# Mutating a minibinder against ribosomal protein bS6

The binder covers a stretch of β-sheet on small ribosomal subunit protein bS6, along with a neighboring loop and part of a helix. This surface is largely hydrophobic, with charged and polar side chains around it.

Target sequence: MTQQPYYETMYILRPDIPEEEVESHVTKYRDILTEAGAEVLDNQMRGKRRLAYPIAKHKEGIYVQLSHNGDGQQVGVIEKAMRLSEDVIRYLTVKQEGPLPAPRVAPGTEAPAEPEAAAPA

Starting binder, 71 residues with three helices: GPSFKDNREAREMMESAFYPEGPETEEELKAYFRENADEFREAFRRFREVAVGSTELIDEQEDFMERLINQ

Predicted complex (target, then binder):
Amino acid sequence: MTQQPYYETMYILRPDIPEEEVESHVTKYRDILTEAGAEVLDNQMRGKRRLAYPIAKHKEGIYVQLSHNGDGQQVGVIEKAMRLSEDVIRYLTVKQEGPLPAPRVAPGTEAPAEPEAAAPA
Amino acid sequence: GPSFKDNREAREMMESAFYPEGPETEEELKAYFRENADEFREAFRRFREVAVGSTELIDEQEDFMERLINQ
Repeated sequence: MTQQPYYETMYILRPDIPEEEVESHVTKYRDILTEAGAEVLDNQMRGKRRLAYPIAKHKEGIYVQLSHNGDGQQVGVIEKAMRLSEDVIRYLTVKQEGPLPAPRVAPGTEAPAEPEAAAPA
Repeated sequence: GPSFKDNREAREMMESAFYPEGPETEEELKAYFRENADEFREAFRRFREVAVGSTELIDEQEDFMERLINQ
């Protein structure tokens, strides 16, 4: 559909917020992008991960990937919102020149959730 | 040197630098970065070329890696 460059913002939330608060942040940043005239292309929860070094004494963070399309002015708006949040501890936006990655796979497969590796014997 | 075929590979390398899996000690992390230093340096260069807005996190991560492997 889109043949224009797109942007990927990865942001890291404090690990001690509940999943419902994570979802609230996802909704908030999607709305901010839309109000700035951007299109939200993808929104992926990448899970809680260990950081290479502690940030504000947190050894982990909750990673979220947000792909969006626009003329680039929306980046300043979203990064300002993330900078003002007490729950976002890191963020990075990059511009991608290629086509969007493949979306969800065929019918019978829902959105990817978490890896299937947690079941004990 | 290392090269990436697309931005997805470069991003996966950057994610490995931001939250490495496997190393549990500073010594293991140091060895991990040393063994992959050329790939990480290339990823940092590529992400700076495409970063929009703040690059502080790339700069911080690169400084952390270089400081760790050069001590």

On the target, Leu92 and Val94 offer nonpolar surface on the sheet, while Leu51, Ala52 and Tyr53 do so in the loop. The target backbone also accepts hydrogen-bonding partners at Ala52, Thr93 and Lys95, and its nearby charges include Glu8, Arg46 and Arg49.

All structures and binding effects described here come from computation, not measurement. Each candidate is compared with the parent, the best design so far, which at first is the starting binder.

## 1. L29M

When L29M is introduced, the complex is predicted to be weaker. Binder Leu29, in helix 2, only grazes target Ala52, and the methionine variant cannot be placed reliably on the target. Branched leucine may support this corner better than flexible methionine does, though so light a contact hardly explains the loss. Leu29 stays.

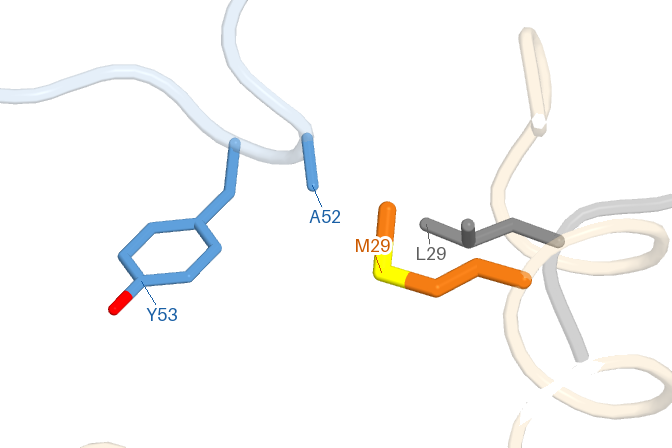
L29M beside target Ala52 and Tyr53, with the old side chain in gray, the new one in orange and target residues in blue. Here and below, any dashes link polar atoms that lie close in one sampled model; some don't hold up in repeat predictions, and the text doesn't count them.

## 2. R11F+I58V

The predicted affinity conferred by R11F+I58V roughly equals that of the parent. In helix 1, binder Arg11 forms a salt bridge with target Glu8 and a hydrogen bond to Gln65, but lies near the like charge of target Arg46. Phenylalanine instead rests against target Glu8, Met10 and Val94. In helix 3, binder Val58 keeps isoleucine's contact with target Leu92. Packing may offset the lost polar interactions, and neither mutation is kept.

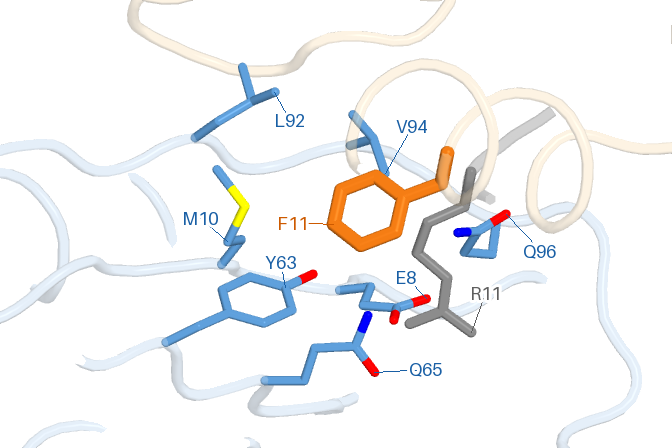
R11F among target residues including Glu8, Met10, Gln65 and Val94.

## 3. F18D

If F18D is engineered into this binder, the target is expected to find it an essentially unchanged partner. Binder Phe18, in helix 1, touches target Leu92 and shares a backbone hydrogen bond with Ala52, whereas aspartate holds no lasting contact. The binder shifts, bringing its Met14 to target Ile12, its Phe33 to target Tyr53 and its Glu24 into a salt bridge with target Lys59. These gains may compensate, so a similar outcome can conceal a different interface. The parent stands.

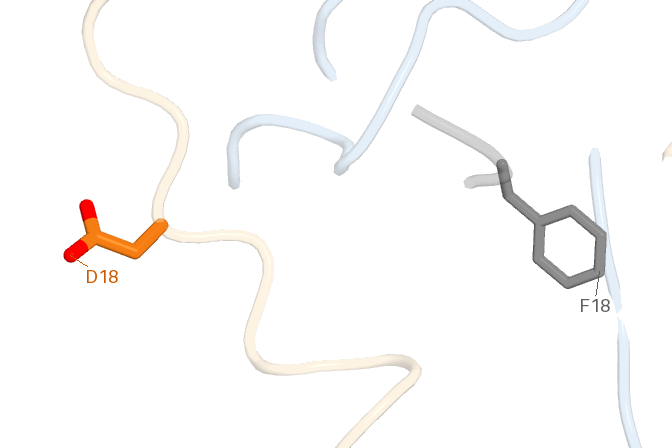
F18D, with the old binder laid onto the new pose and no target residue close enough to be drawn.

## 4. E15A

With E15A, the modelled complex is about as tight as before. Alanine removes the salt bridge from binder Glu15, in helix 1, to target Arg46, and binder Asn7 loses its hydrogen bond to target Gln96. The bridge may be worth little overall, as often happens when charged groups must shed water to pair. The mutation is set aside.

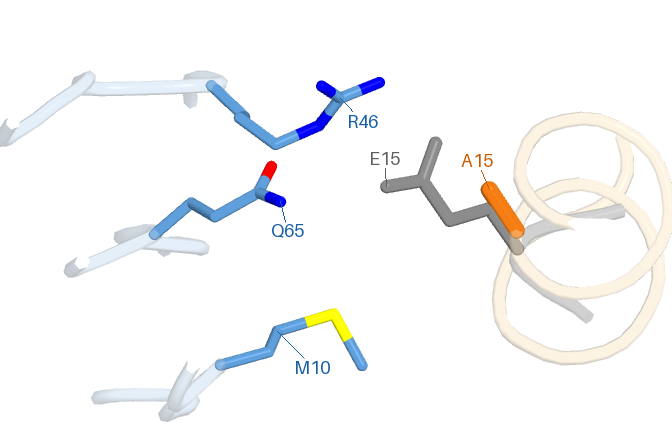
E15A near target Met10, Arg46 and Gln65.

## 5. E21D

The computed affinity of E21D is close to the parent's. Binder Glu21, in the loop after helix 1, forms a salt bridge with target Arg49. Aspartate keeps the charge but is one methylene shorter and loses the pairing. This bridge also appears dispensable, and the parent is unchanged.

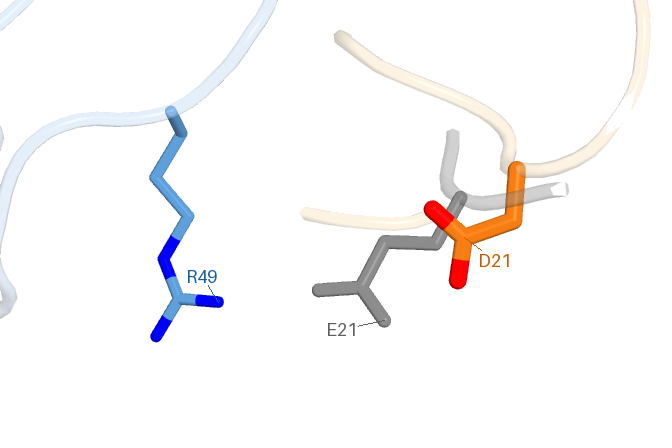
E21D beside target Arg49.

## 6. P20F+V52W

P20F+V52W is predicted to make the binder a far looser partner. In the parent's loops, Pro20 lies against target Ala52, while Val52 fits against target Tyr7 and Val75 and pairs its backbone with Thr93. The candidate has no dependable binding mode. Tryptophan may be too large for the valine site, or losing proline may loosen its loop, but the two effects cannot be separated. Both mutations are dropped.

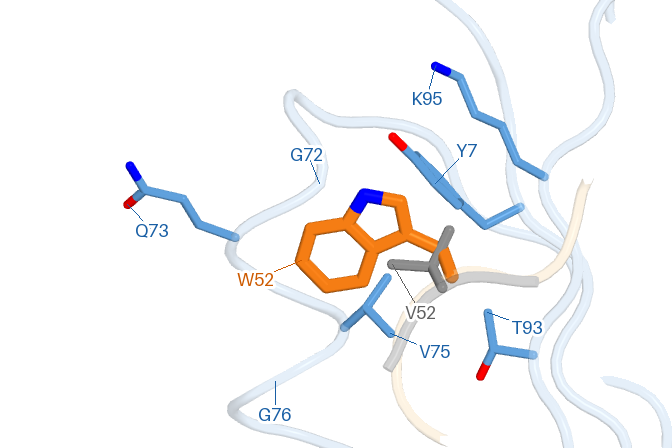
V52W among target residues including Tyr7, Val75, Thr93 and Lys95.

## 7. R11V

When R11V is introduced, predicted binding is little different. Binder Val11 merely brushes target Gln96, giving up arginine's bonds to target Glu8 and Gln65. It also removes a positive charge from beside target Arg46, so lost attraction and relieved repulsion may roughly cancel. Arg11 remains.

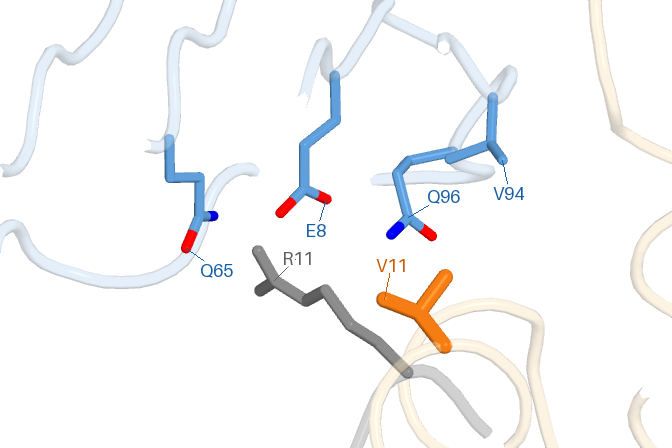
R11V with target Glu8, Gln65, Val94 and Gln96.

## 8. P20I+L29E

The affinity computed for P20I+L29E trails that of the parent. Binder Pro20 rests on target Ala52, which binder Leu29 also touches lightly, and the candidate's placement is uncertain. Freeing the loop backbone or putting a carboxylate by this nonpolar spot could each be costly. Neither mutation is carried forward.

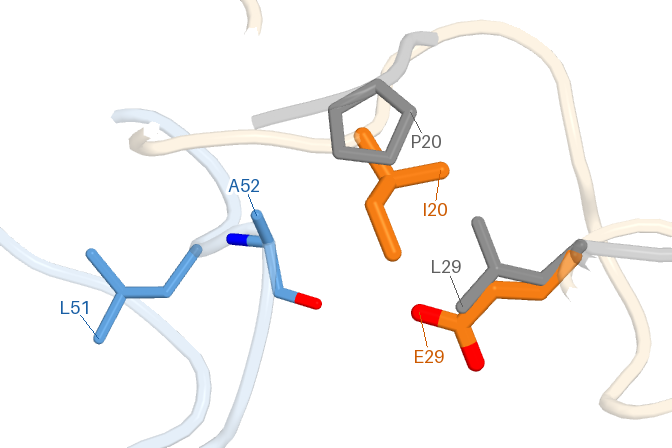
P20I+L29E near target Leu51 and Ala52.

## 9. G53K+S54R

If G53K+S54R is built in, the target is expected to find the binder much the same partner. In the loop before helix 3, the backbone of binder Ser54 hydrogen-bonds to target Glu79. Arginine instead lies along target Tyr91 and bonds to its backbone, while binder Lys53 makes only glancing contacts. One polar attachment seems to replace another, and the parent is retained.

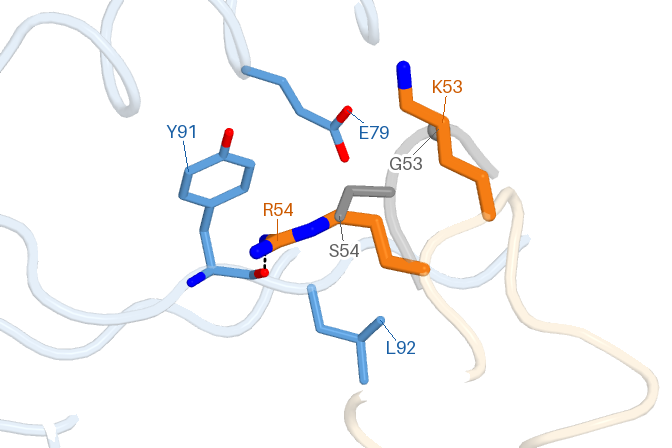
G53K+S54R with target Glu79, Tyr91 and Leu92.

## 10. D6S+F33Y

When D6S+F33Y is introduced, the modelled complex is tighter. Binder position 6, just before helix 1, has no persistent target contact as either residue. In helix 2, Tyr33 just reaches target Ala52, where Phe33 has no regular partner. Elsewhere, binder Met14 gains contact with target Leu92, and the backbone of binder Pro23 bonds to target Arg50. The benefit may come from subtly better seating, though neither mutation can be credited alone. This candidate becomes the parent.

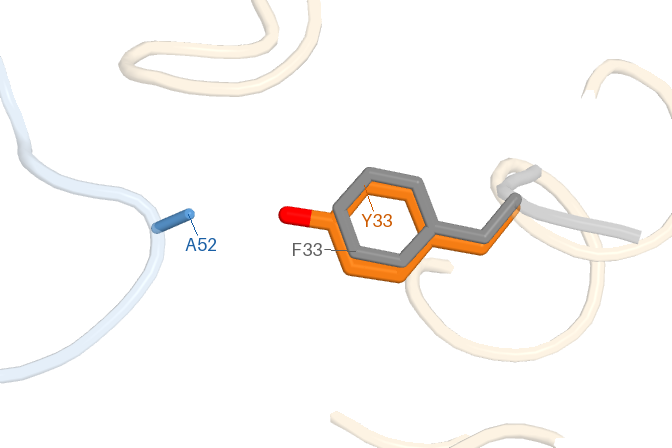
F33Y beside target Ala52.

## 11. E24D

The predicted affinity with E24D about matches that of the new parent. Binder Glu24, in the loop after helix 1, skims target Arg50, and the shorter aspartate forms a salt bridge with it. However, binder Met14 and Glu56 lose their packing against target Leu92 and Arg90, respectively, which may cancel the gain. E24D is not kept.

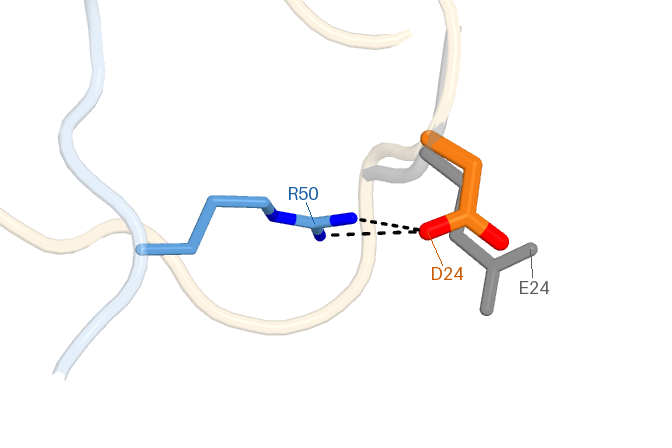
E24D beside target Arg50.

## 12. N7M

N7M is expected to leave the binder an equivalent partner. Binder Asn7, at the start of helix 1, sits against target Gln96, which methionine scarcely touches. The longer, nonpolar side chain apparently finds no pocket to fill, and Asn7 stays.

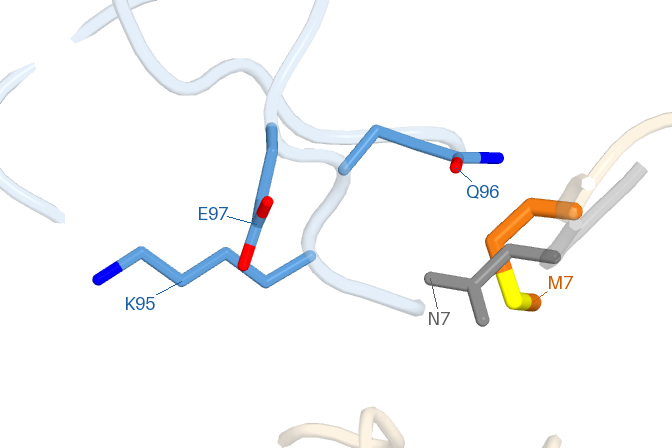
N7M near target Lys95, Gln96 and Glu97.

## 13. Y19D+G53Y

With Y19D+G53Y, the complex is predicted to be weaker. Binder loop residue Tyr19 lies against target Arg49 and Tyr63; aspartate gains a salt bridge to Arg49 but loses Tyr63. The binder's new Tyr53 meets target Val75 and Gly76, while its neighbor Ser54 loses the bond to target Glu79. Lost aromatic packing, or strain from replacing glycine, could outweigh the added contacts. The parent stands.

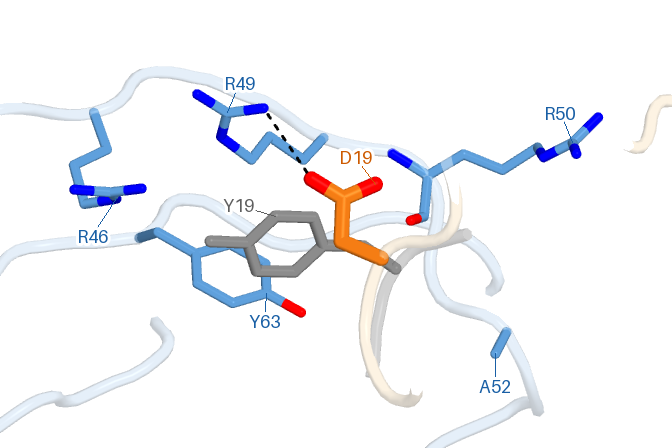
Y19D among target residues including Arg46, Arg49 and Tyr63.

## 14. E15Q+Y19F

The computed affinity of E15Q+Y19F falls far below the parent's. In this parent, Glu15 lightly touches target Arg46, Tyr63 and Gln65, and Tyr19 covers target Arg49 and Tyr63. The candidate yields no trustworthy arrangement to compare. The earlier tolerance of E15A casts suspicion on losing the tyrosine hydroxyl, but glutamine is not alanine and the parent has since changed. Both mutations are discarded.

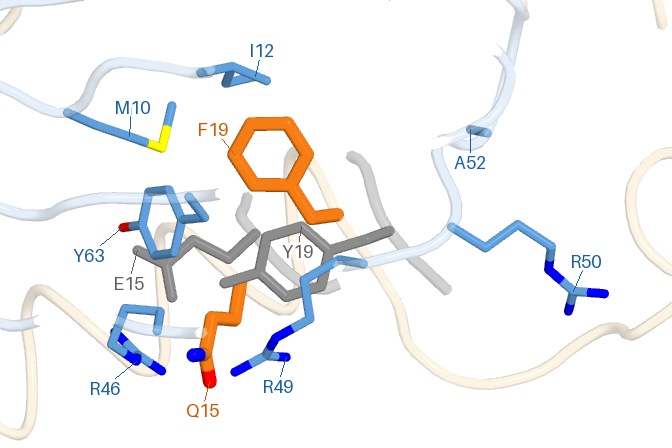
E15Q+Y19F laid onto the earlier design's pose, near target residues including Arg46, Arg49 and Tyr63.

## 15. Y33E+A51R

If Y33E+A51R is engineered in, the target is predicted to find the binder a much looser partner. Binder Tyr33 grazes target Ala52, and binder Ala51, in the loop after helix 2, skirts target Leu92, Thr93 and Val94. No reliable complex emerges for the candidate. Both mutations bring charge toward largely nonpolar surface, and arginine adds bulk beside the backbone pairing, so either could be responsible. Neither is kept.

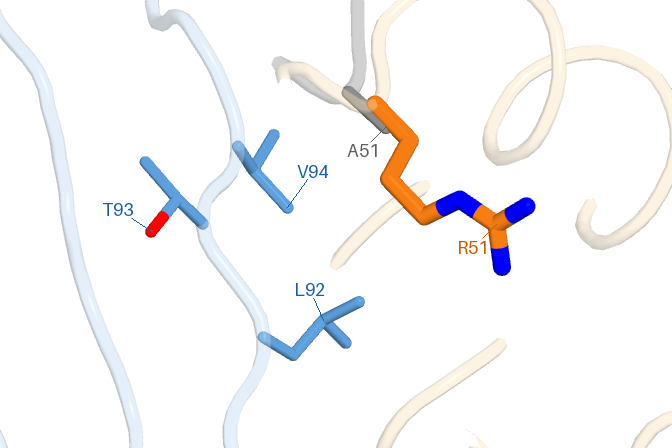
A51R by target Leu92, Thr93 and Val94.

## 16. F47L

When F47L is introduced, the modelled complex is much tighter. Binder Phe47, in helix 2, presses against target Val94, while leucine only just reaches it. The gains appear elsewhere: binder Asn7 now hydrogen-bonds to the backbone of target Lys95, and both touches target Glu97 and bonds to it through its own backbone. The smaller side chain may let helix 1 settle more favorably against the end of this target strand. F47L joins D6S+F33Y in the parent.

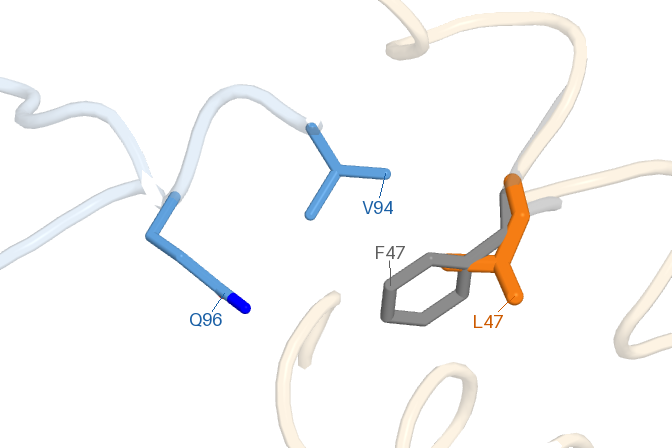
F47L near target Val94 and Gln96.

## 17. N7H

The predicted affinity conferred by N7H trails the parent's by a wide margin. Histidine loses the bonds from binder Asn7 to target Lys95 and Glu97, leaving faint contact with Gln96, and binder Arg8 loses its hydrogen bond to target Tyr6. The ring probably cannot reproduce the compact amide's geometry. N7M may be tolerated in the earlier parent because the Lys95 and Glu97 bonds are absent there. Asn7 is retained.

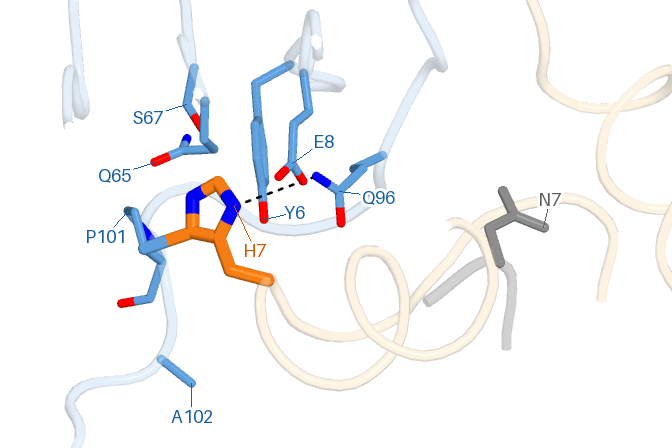
N7H, with the old binder laid onto the new pose, among target residues including Tyr6, Glu8 and Gln96.

## 18. F18L

F18L is expected to make the binder a tighter partner. In this parent, Phe18 contacts target Ile12, Leu51, Tyr53 and Ile55. Leucine keeps Leu51, Tyr53 and the backbone hydrogen bond with target Ala52, while binder Phe64 loses contact with that alanine. Lost contacts do not explain a gain, although leucine may fit beside the target loop with less strain. F18L is carried forward.

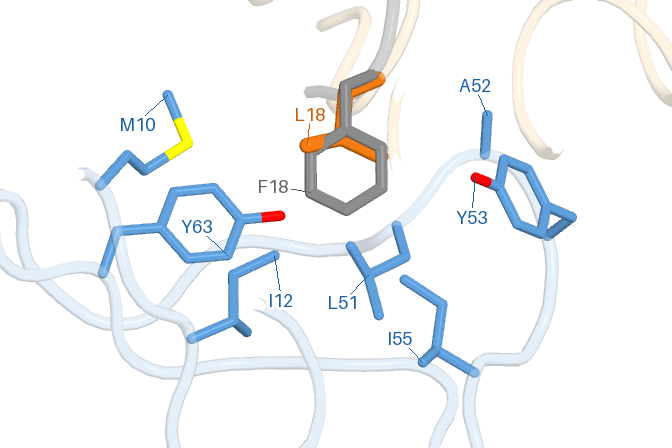
F18L among target residues including Ile12, Leu51, Ala52, Tyr53 and Ile55.

## 19. M14F

When M14F is introduced, computed binding is about the same. Binder Met14, in helix 1, lies across target Met10 and Leu92, whereas phenylalanine only brushes Leu92. In helix 3, binder Glu60 loses a hydrogen bond to target Tyr53, binder Gln61 gains one, and binder Phe64 regains target Ala52. These exchanges may balance, and Met14 stays.

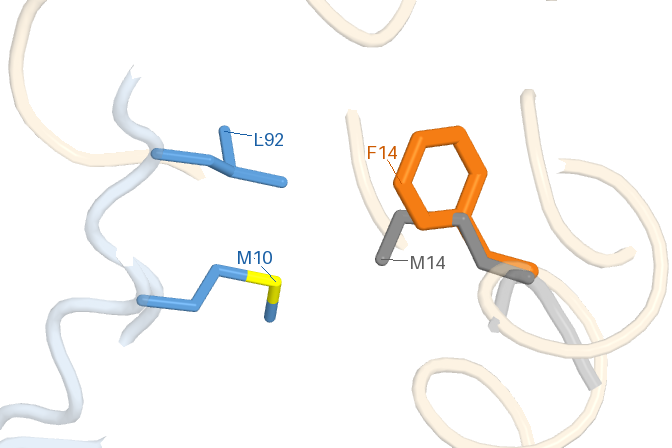
M14F beside target Met10 and Leu92.

## What bS6 wants from a binder

The best design carries D6S+F18L+F33Y+F47L. Its interface is modelled with confidence, and it is predicted to bind far better than the starting binder.

Final sequence: GPSFKSNREAREMMESALYPEGPETEEELKAYYRENADEFREAFRRLREVAVGSTELIDEQEDFMERLINQ

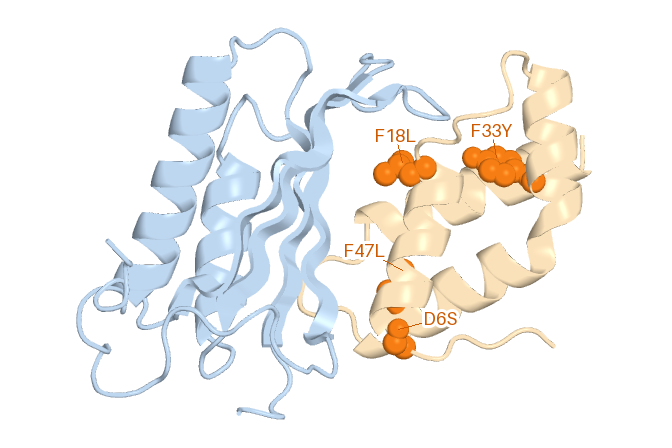
The final complex, with the target in pale blue, the binder in pale orange and side chains that differ from the start as orange spheres.

The predictions favor backbone pairing supported by moderately sized hydrophobic side chains. Binder Val50 and Val52 pair with target Lys95 and Thr93, and binder Leu18 with target Ala52. Leucine is preferred to phenylalanine at binder positions 18 and 47, even though it makes less direct contact. Binder Met14, Leu57 and Ile58 cover target Leu92, while binder Glu60, Gln61 and Phe64 surround target Tyr53.

Among the binder's polar residues, the predictions favor asparagine at position 7 once Leu47 is present, and Ser6 with Tyr33 as a pair. Salt bridges from binder positions 11, 15, 21 and 24 appear to matter little in the settings tested.

They also favor keeping binder Tyr19, Pro20 and Leu29, along with small Ala51 and compact Val52. Methionine at position 29 and histidine at position 7 are each disfavored alone. Charge at binder positions 29, 33 or 51, a large aromatic at 52, and replacement of Tyr19 or Pro20 also look best avoided, though that evidence comes only from paired mutations.